# Mutating a minibinder against a Planctomycetota protein

The starting design is a 70-residue helical minibinder that rests its second and third helices on strands and loops of its target, a carboxypeptidase regulatory-like domain-containing protein from Planctomycetota.

Target sequence, possibly a single domain: MTLTRRAAVAALFVLTCSALSCGGPKRKPTYPTEGTLLLAGKPVGGVTVFLYSTDANETEPTHPFATTNPDGTFSLTTSAQNDGAPAGEYIVTLLYEPLDSPLARAKGKPPTFDKKYSDPKTSPLRAKIENKPKNTLDPFDVR

Starting binder: SRRRDAIVAEFRREFPLFARDQIEAMLDNQLDRYEAAGPVRSERDLRAVVRRARRVLRRPYEHIVRNGYQ

Predicted complex (target, then binder):
Amino acid sequence: MTLTRRAAVAALFVLTCSALSCGGPKRKPTYPTEGTLLLAGKPVGGVTVFLYSTDANETEPTHPFATTNPDGTFSLTTSAQNDGAPAGEYIVTLLYEPLDSPLARAKGKPPTFDKKYSDPKTSPLRAKIENKPKNTLDPFDVR
Amino acid sequence: SRRRDAIVAEFRREFPLFARDQIEAMLDNQLDRYEAAGPVRSERDLRAVVRRARRVLRRPYEHIVRNGYQ
């Protein structure tokens, strides 16, 4: 192999890597966001939190989500773990889905939420996320 | 891996309004939740993770498709 052919292979590899960085999907910036979920004043884990943008002009909505920890805390994810959510106002829904692990089947009864929290048309829960390095939502205390 | 790519492809077909990175983030979130309770040691464990991820996504997806921001 001549020196020229070795250089050509190395150049091709570099160009391939560059192409990947140029072709990424368009995304709004996200801002780290934490919150806490309480059921009748007590933390509740294993609940999926979904956010629905209230911006009527949004053409490419993102769907920030989280699953609550046993202490009721959660951190929003949109496109990468714990990256938060785009700035804006959101309707928040709650859904409990049991974890199918024997070790997580839990100690006690599954949580029960008012049905209104599972539907963005009826949920009273709201979140406002601002363009700042950390958003901490007021706790959601539901029945 | 081929298994991860196949699962992601299934979710992209089922939930086309979710971007690939959102689907991957949801799957990784559900895997992390499962692993916090115990290791994923078998195909049965992986199927449980996938099944829960699908259930978690389905209702929000239906609301988005049929009702927009609702």
């Amino acid at each position: 192999m001549t020196l020229t052919r070795r250089a050509a292979v190395a150049a091709l590899f570099v160009l391939t890597c560059s192409a990947l960085s140029c072709g990424g999907p368009k995304r709004k910036p996200t801002y780290p966001t934490e919150g806490t979920l309480l059921l009748a004043g007590k933390p509740v884990g294993g609940v999926t939190v979904f956010l629905y943008s209230t911006d009527a002009n949004e053409t490419e909505p993102t769907h920030p989500f989280a699953t609550t920890n046993p202490d009721g805390t959660f951190s929003l994810t949109t496109s990468a773990q714990n990256d938060g959510a785009p700035a804006g106002e959101y309707i928040v829904t709650l859904l409990y889905e049991p974890l199918d692990s024997p070790l997580a089947r839990a100690k006690g009864k599954p949580p029960t939420f008012d049905k209104k929290y599972s539907d963005p048309k009826t949920s009273p829960l709201r979140a406002k996320i601002e363009n700042k390095p950390k958003n901490t939502l007021d706790p959601f205390d539901v029945r | 891996s081929r298994r991860r790519d196949a699962i992601v492809a299934e979710f992209r077909r089922e939930f086309p309004l979710f971007a690939r990175d959102q689907i991957e983030a949801m799957l990784d979130n559900q895997l992390d939740r499962y692993e916090a309770a115990g290791p994923v040691r078998s195909e049965r464990d992986l199927r449980a993770v996938v099944r829960r991820a699908r259930r978690v996504l389905r209702r929000p997806y239906e609301h988005i498709v049929r009702n927009g921001y609702q």

Binder helix 2 sets M26 and N29 against target F65. Helix 3 covers target F50 and Y52, while its R51 and R55 form salt bridges to an acidic target loop carrying E97 and D100.

All structures and outcomes here come from computation, not experiment. Each design mutates the best sequence so far, called the parent sequence. Residues belong to the binder unless marked as the target's.

1. Problem: Does the L57Y, H63Y design gain or lose affinity? Solution: It is predicted to lose affinity and is dropped. On helix 3, Y57 reaches target F65 as well as F50, but Y63 gives up the histidine's contact with target D119. On helix 2, D21 and A25 also lose contacts. Neither tyrosine can be blamed alone.

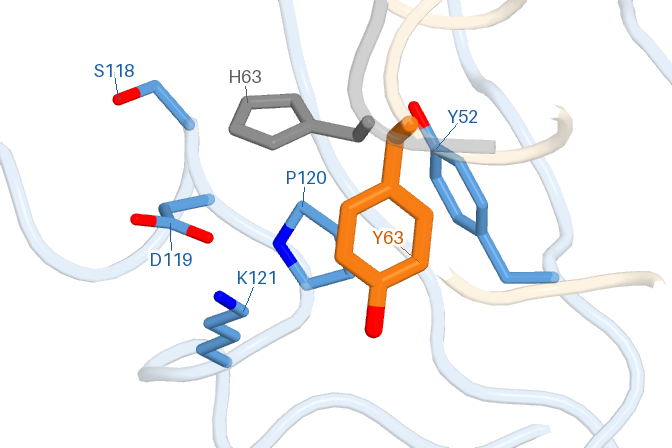
H63Y, with the old side chain gray, the new one orange, and target Y52, D119 and P120 blue. The close-ups each come from a single predicted structure, whose polar contacts are dashed; the text follows the consensus of the predictions, so the two can differ.

2. Problem: Where does R33Q stand relative to the parent sequence? Solution: Ahead in predicted binding, so it is kept. Arginine and glutamine both lie against target T67 from helix 2. A shorter, neutral side chain may suit this spot, but the contacts do not explain the gain.

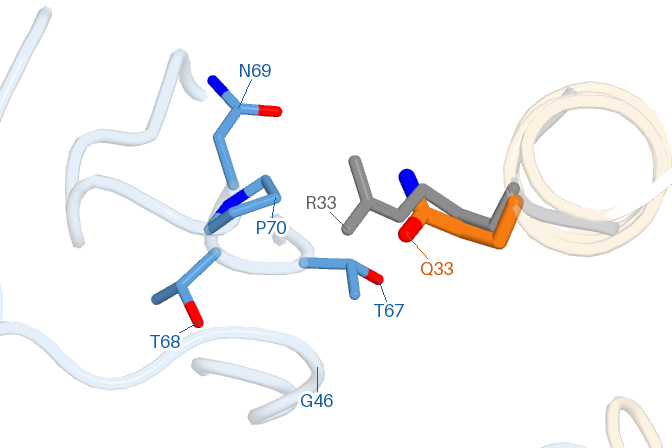
R33Q beside target G46, T67 and N69.

3. Problem: Does Q22E strengthen, weaken or preserve binding? Solution: It strengthens modelled binding and is carried forward. On helix 2, glutamine already hydrogen-bonds to the backbone of target H63. Glutamate keeps that bond, adds one to the histidine's side chain and forms a salt bridge with target R27. Its carboxylate appears to suit these hydrogen-bond donors.

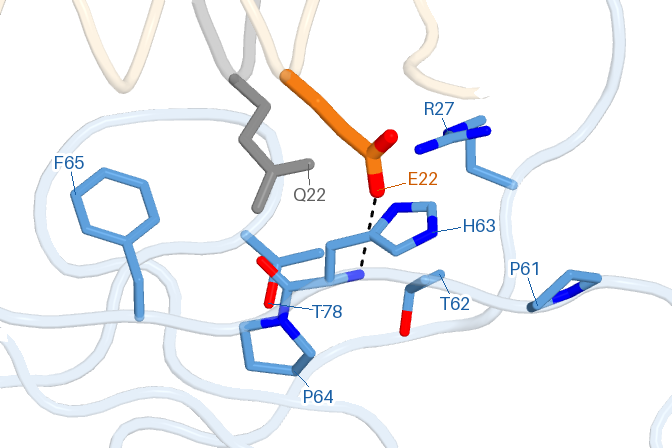
Q22E with target R27 and H63.

4. Problem: Is affinity gained or lost with L27V? Solution: A large loss is predicted, so leucine stays. L27 on helix 2 touches target F13, whereas valine finds no lasting contact and the binder shifts, breaking the hydrogen bond from N29 to target T67. Valine's shorter reach and poorer fit in helices could both contribute.

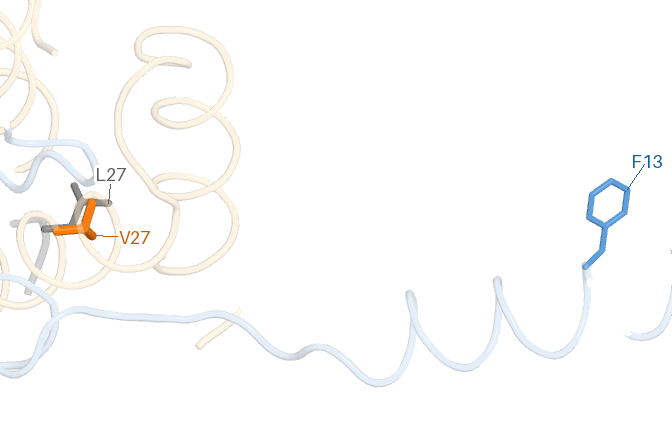
L27V and target F13.

5. Problem: How does H63N with Y69F compare with the parent sequence? Solution: It comes out ahead in the prediction, and both mutations are kept. N63 on helix 3 hydrogen-bonds to target Y52 and the backbone of target S118. Loop residue 69 leaves target P61 and H63 for target Y52, I91 and P120, a largely nonpolar patch that plausibly suits phenylalanine. The credit cannot be divided.

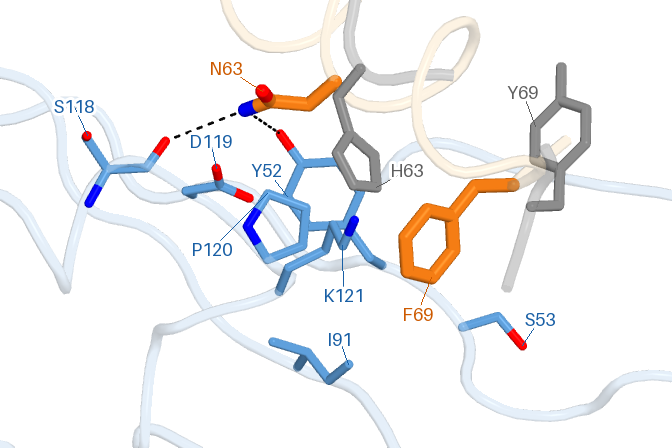
H63N and Y69F among target Y52, I91, S118 and P120.

6. Problem: What is the best estimate of how E22Q affects binding? Solution: Binding is expected to weaken, so glutamate stays. The neutral amide still touches target H63, but loses the hydrogen bonds to it and the salt bridge to target R27, consistent with design 3.

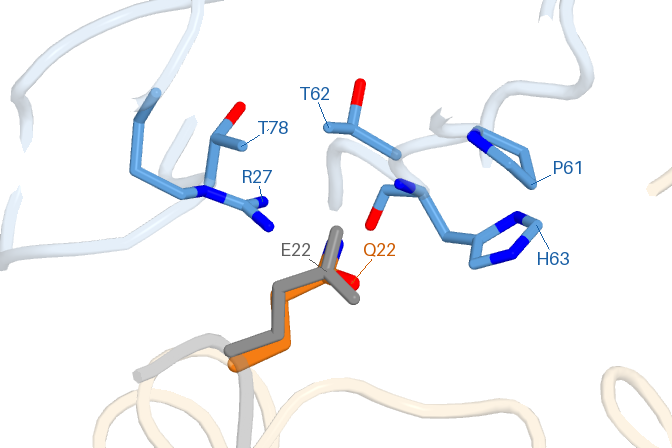
E22Q near target R27, T62 and H63.

7. Problem: Does the R4H, L46Q design gain or lose affinity? Solution: Neither; predicted affinity is about the same, and the parent sequence stands. Position 4 on helix 1 and position 46 on helix 3 have no persistent target contact before or after, which probably explains the indifference.

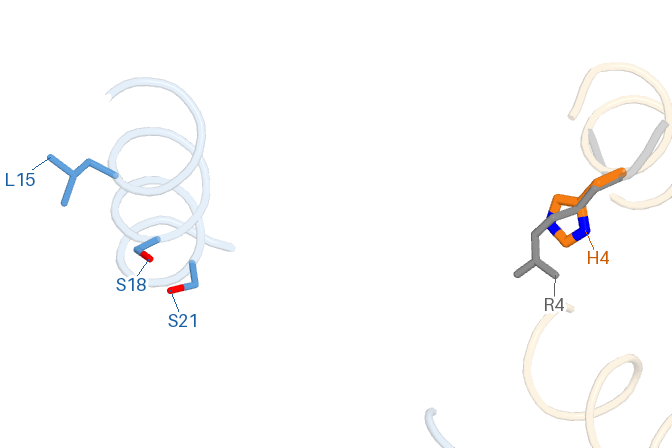
R4H with target L15, S18 and S21.

8. Problem: Where does E43L place against the parent sequence? Solution: About level in computed binding, and it is not adopted. Trading a charge for a hydrophobic group seems to matter little at this helix 3 site, where neither side chain settles against the target.

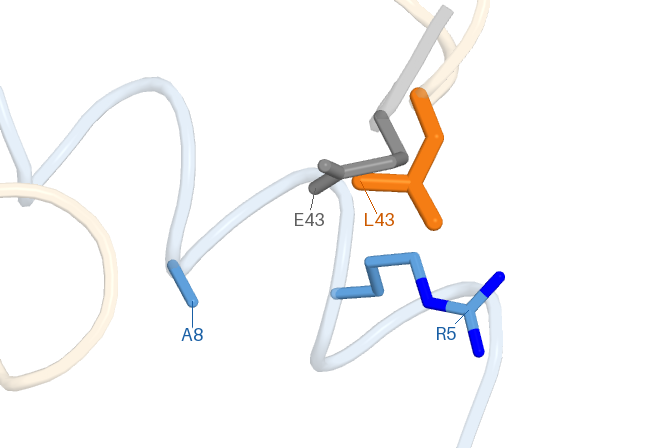
E43L with target R5 and A8.

9. Problem: Do N29H and P60R strengthen, weaken or preserve binding? Solution: They are predicted to strengthen it, and both join the parent sequence. H29 on helix 2 retains asparagine's contacts and adds packing against target T67. On helix 3, proline touches target F50 and L95; arginine keeps the former and hydrogen-bonds to the target backbone at L51, H63 and P64. Removing proline may also steady the helix, though neither mutation's share is isolated.

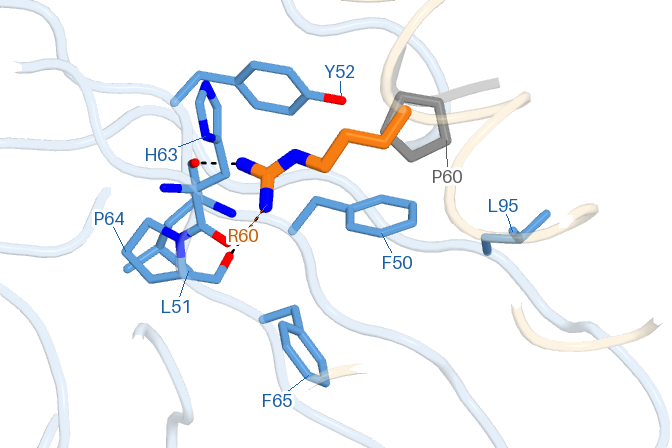
P60R among target F50, L51, H63 and P64.

10. Problem: In this new parent sequence, does E22Q gain or lose affinity? Solution: It loses predicted affinity and is set aside. Glutamine trades the hydrogen bonds with target H63 for one to the backbone of target P61. Here E22 has no salt bridge to lose, suggesting that its advantage lies with the histidine.

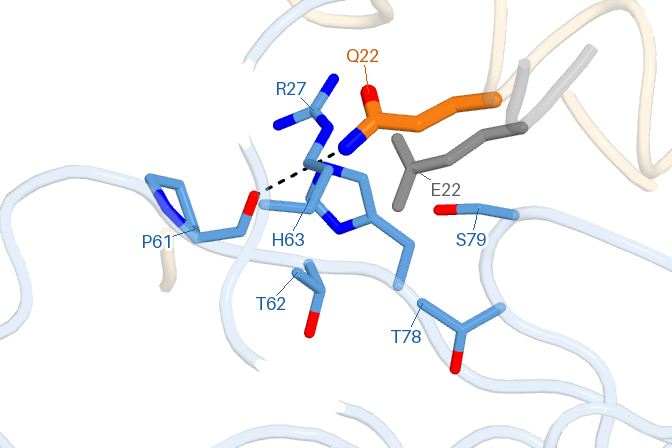
E22Q beside target P61 and H63.

11. Problem: Is D32H ahead of, behind or level with the parent sequence? Solution: Roughly level in the model, so aspartate remains. On helix 2, a hydrogen bond to target Q81 gives way to packing against the same residue, apparently an even exchange.

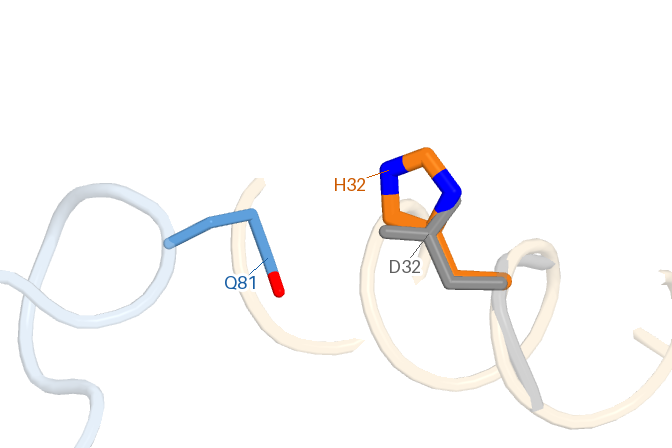
D32H and target Q81.

12. Problem: What should F18V with M26Q do to binding? Solution: Modelled binding weakens sharply, and both are discarded. In the loop before helix 2, the smaller valine loses phenylalanine's contact with target H63. Q26 still meets target F65, but offers that ring a polar group. The binder shifts, and E22 loses its bond to the backbone of target H63. Either mutation could be responsible.

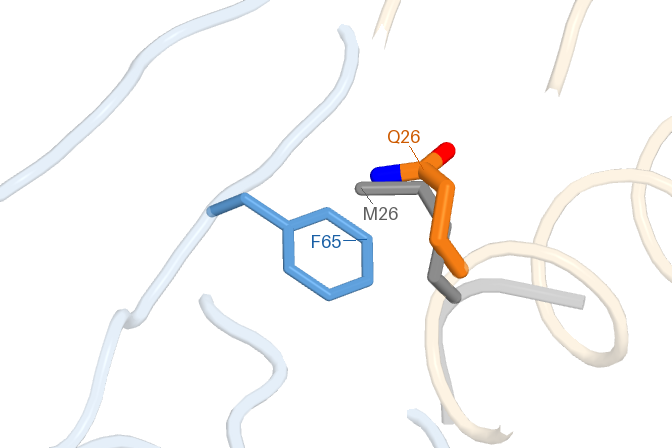
M26Q and target F65.

13. Problem: Does the L17D, M26R design gain or lose affinity? Solution: It loses computed affinity and is dropped. Loop residue 17 only grazes target H63 in either form. R26 stays on target F65 and bonds to the backbone of target H63, while R60 loses its own bond there. The arginines may compete, although the new aspartate could also be costly.

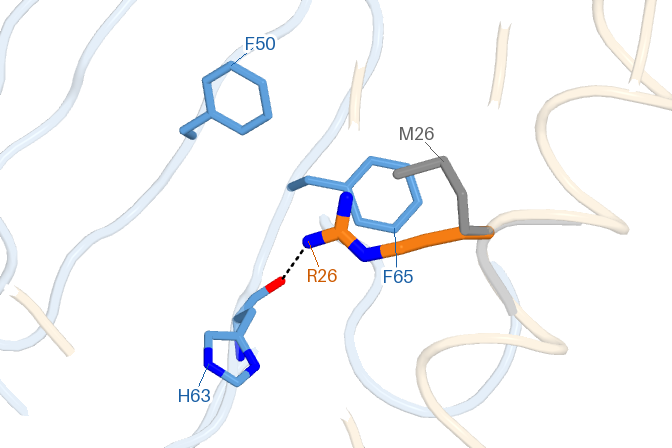
M26R with target F50, H63 and F65.

14. Problem: Where does F18Y with R52K stand against the parent sequence? Solution: About level in predicted binding, so neither is kept. Tyrosine preserves the aromatic contact with target H63. On helix 3, lysine retains the backbone hydrogen bond to target E97 but not to target P98, and R59 gains a salt bridge to target E97. Conserving ring and charge may be enough.

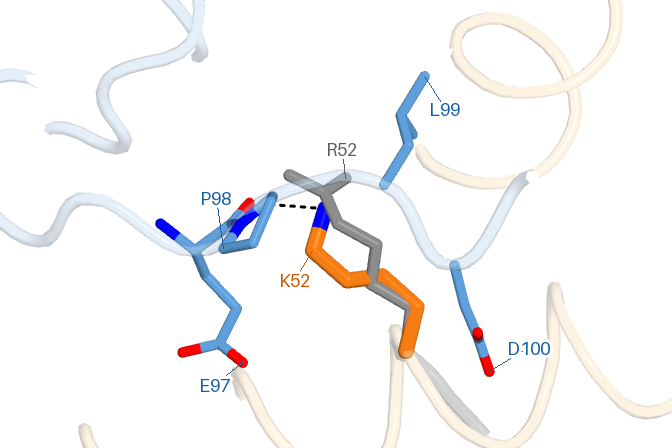
R52K along target E97, P98, L99 and D100.

15. Problem: Do S1D and E22Q strengthen, weaken or preserve binding? Solution: They weaken it in the prediction, and the parent sequence stands. Q22 again exchanges hydrogen bonds with target H63 for one to the backbone of target P61, which could suffice to explain the result. At the N-terminus, aspartate also loses serine's faint contact with target A11 and V14.

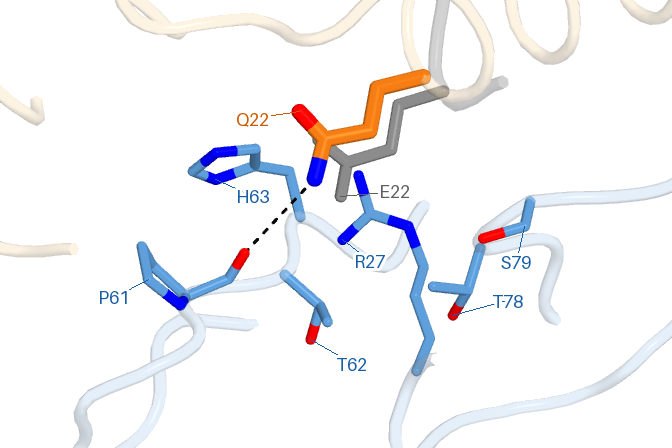
E22Q with target R27, P61 and H63.

16. Problem: Is affinity gained or lost with S1Y? Solution: A loss is predicted, so serine stays. The bulky tyrosine finds no stable partner, but serine only brushes target A11 and V14, so the contacts offer little explanation.

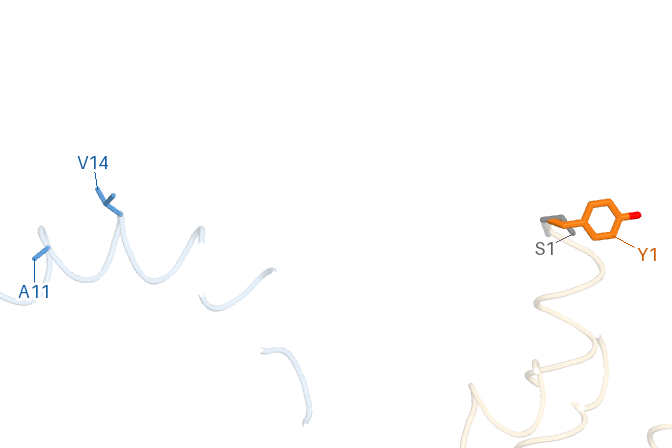
S1Y with target A11 and V14.

17. Problem: How does R60K compare with the parent sequence? Solution: Modelled binding is about level, and arginine is retained. Lysine hydrogen-bonds to the same target backbone at L51, H63 and P64 and still lies against target F50. Either long, positive side chain seems able to serve these carbonyls.

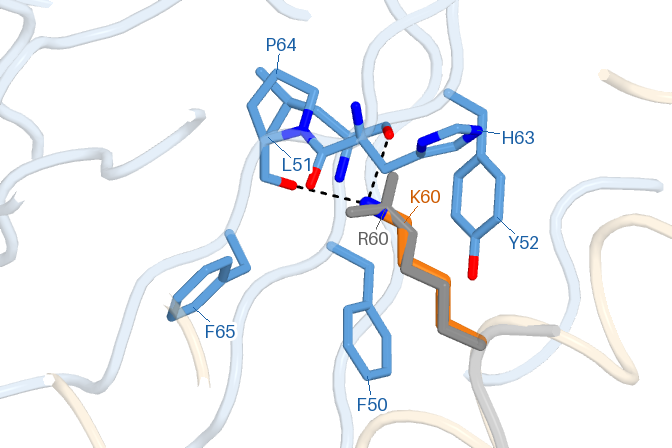
R60K among target F50, L51, H63 and P64.

18. Problem: Does R66Q strengthen, weaken or preserve binding? Solution: It is expected to roughly preserve it, and is not adopted. Late in helix 3, glutamine gives up the salt bridge to target D119 and merely skims target K121. That bridge apparently adds little, as is common for charge pairs exposed to water.

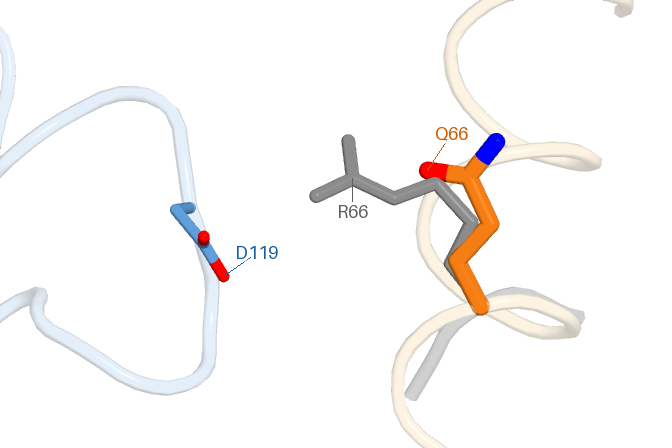
R66Q and target D119.

The best overall is design 9, which carries Q22E, N29H, R33Q, P60R, H63N and Y69F. It is predicted to bind far better than the start, with a confidently modelled interface.

Final binder: SRRRDAIVAEFRREFPLFARDEIEAMLDHQLDQYEAAGPVRSERDLRAVVRRARRVLRRRYENIVRNGFQ

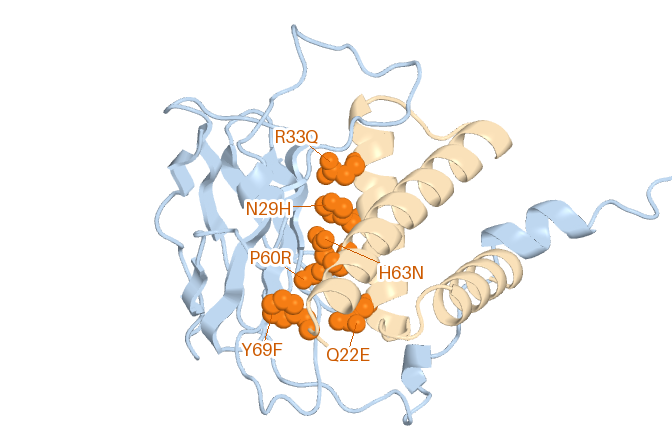
The final complex, with the target pale blue, the binder pale orange and side chains that differ from the start as orange spheres.

What does this target want from a binder? The predictions favor hydrogen bonds around target H63. The best-supported choice is glutamate at 22, which beats glutamine in every comparison. Position 60 suits arginine or lysine, long enough to lie on target F50 and reach the nearby backbone.

Along helix 2, the predictions favor leucine at 27 and glutamine at 33, with M26 and H29 covering target F65. Near the C-terminus, they favor a small polar residue at 63 together with phenylalanine at 69, against target Y52 and P120. The best design also keeps an aromatic ring at 18 and positive charges at 51, 52 and 55 facing the acidic target loop, though their separate contributions are untested.

The models argue against E22Q, S1Y and especially L27V. They also disfavor the pairs L57Y with H63Y, L17D with M26R and, strongly, F18V with M26Q. The substitutions tried at 4, 32, 43, 46 and 66 make little predicted difference.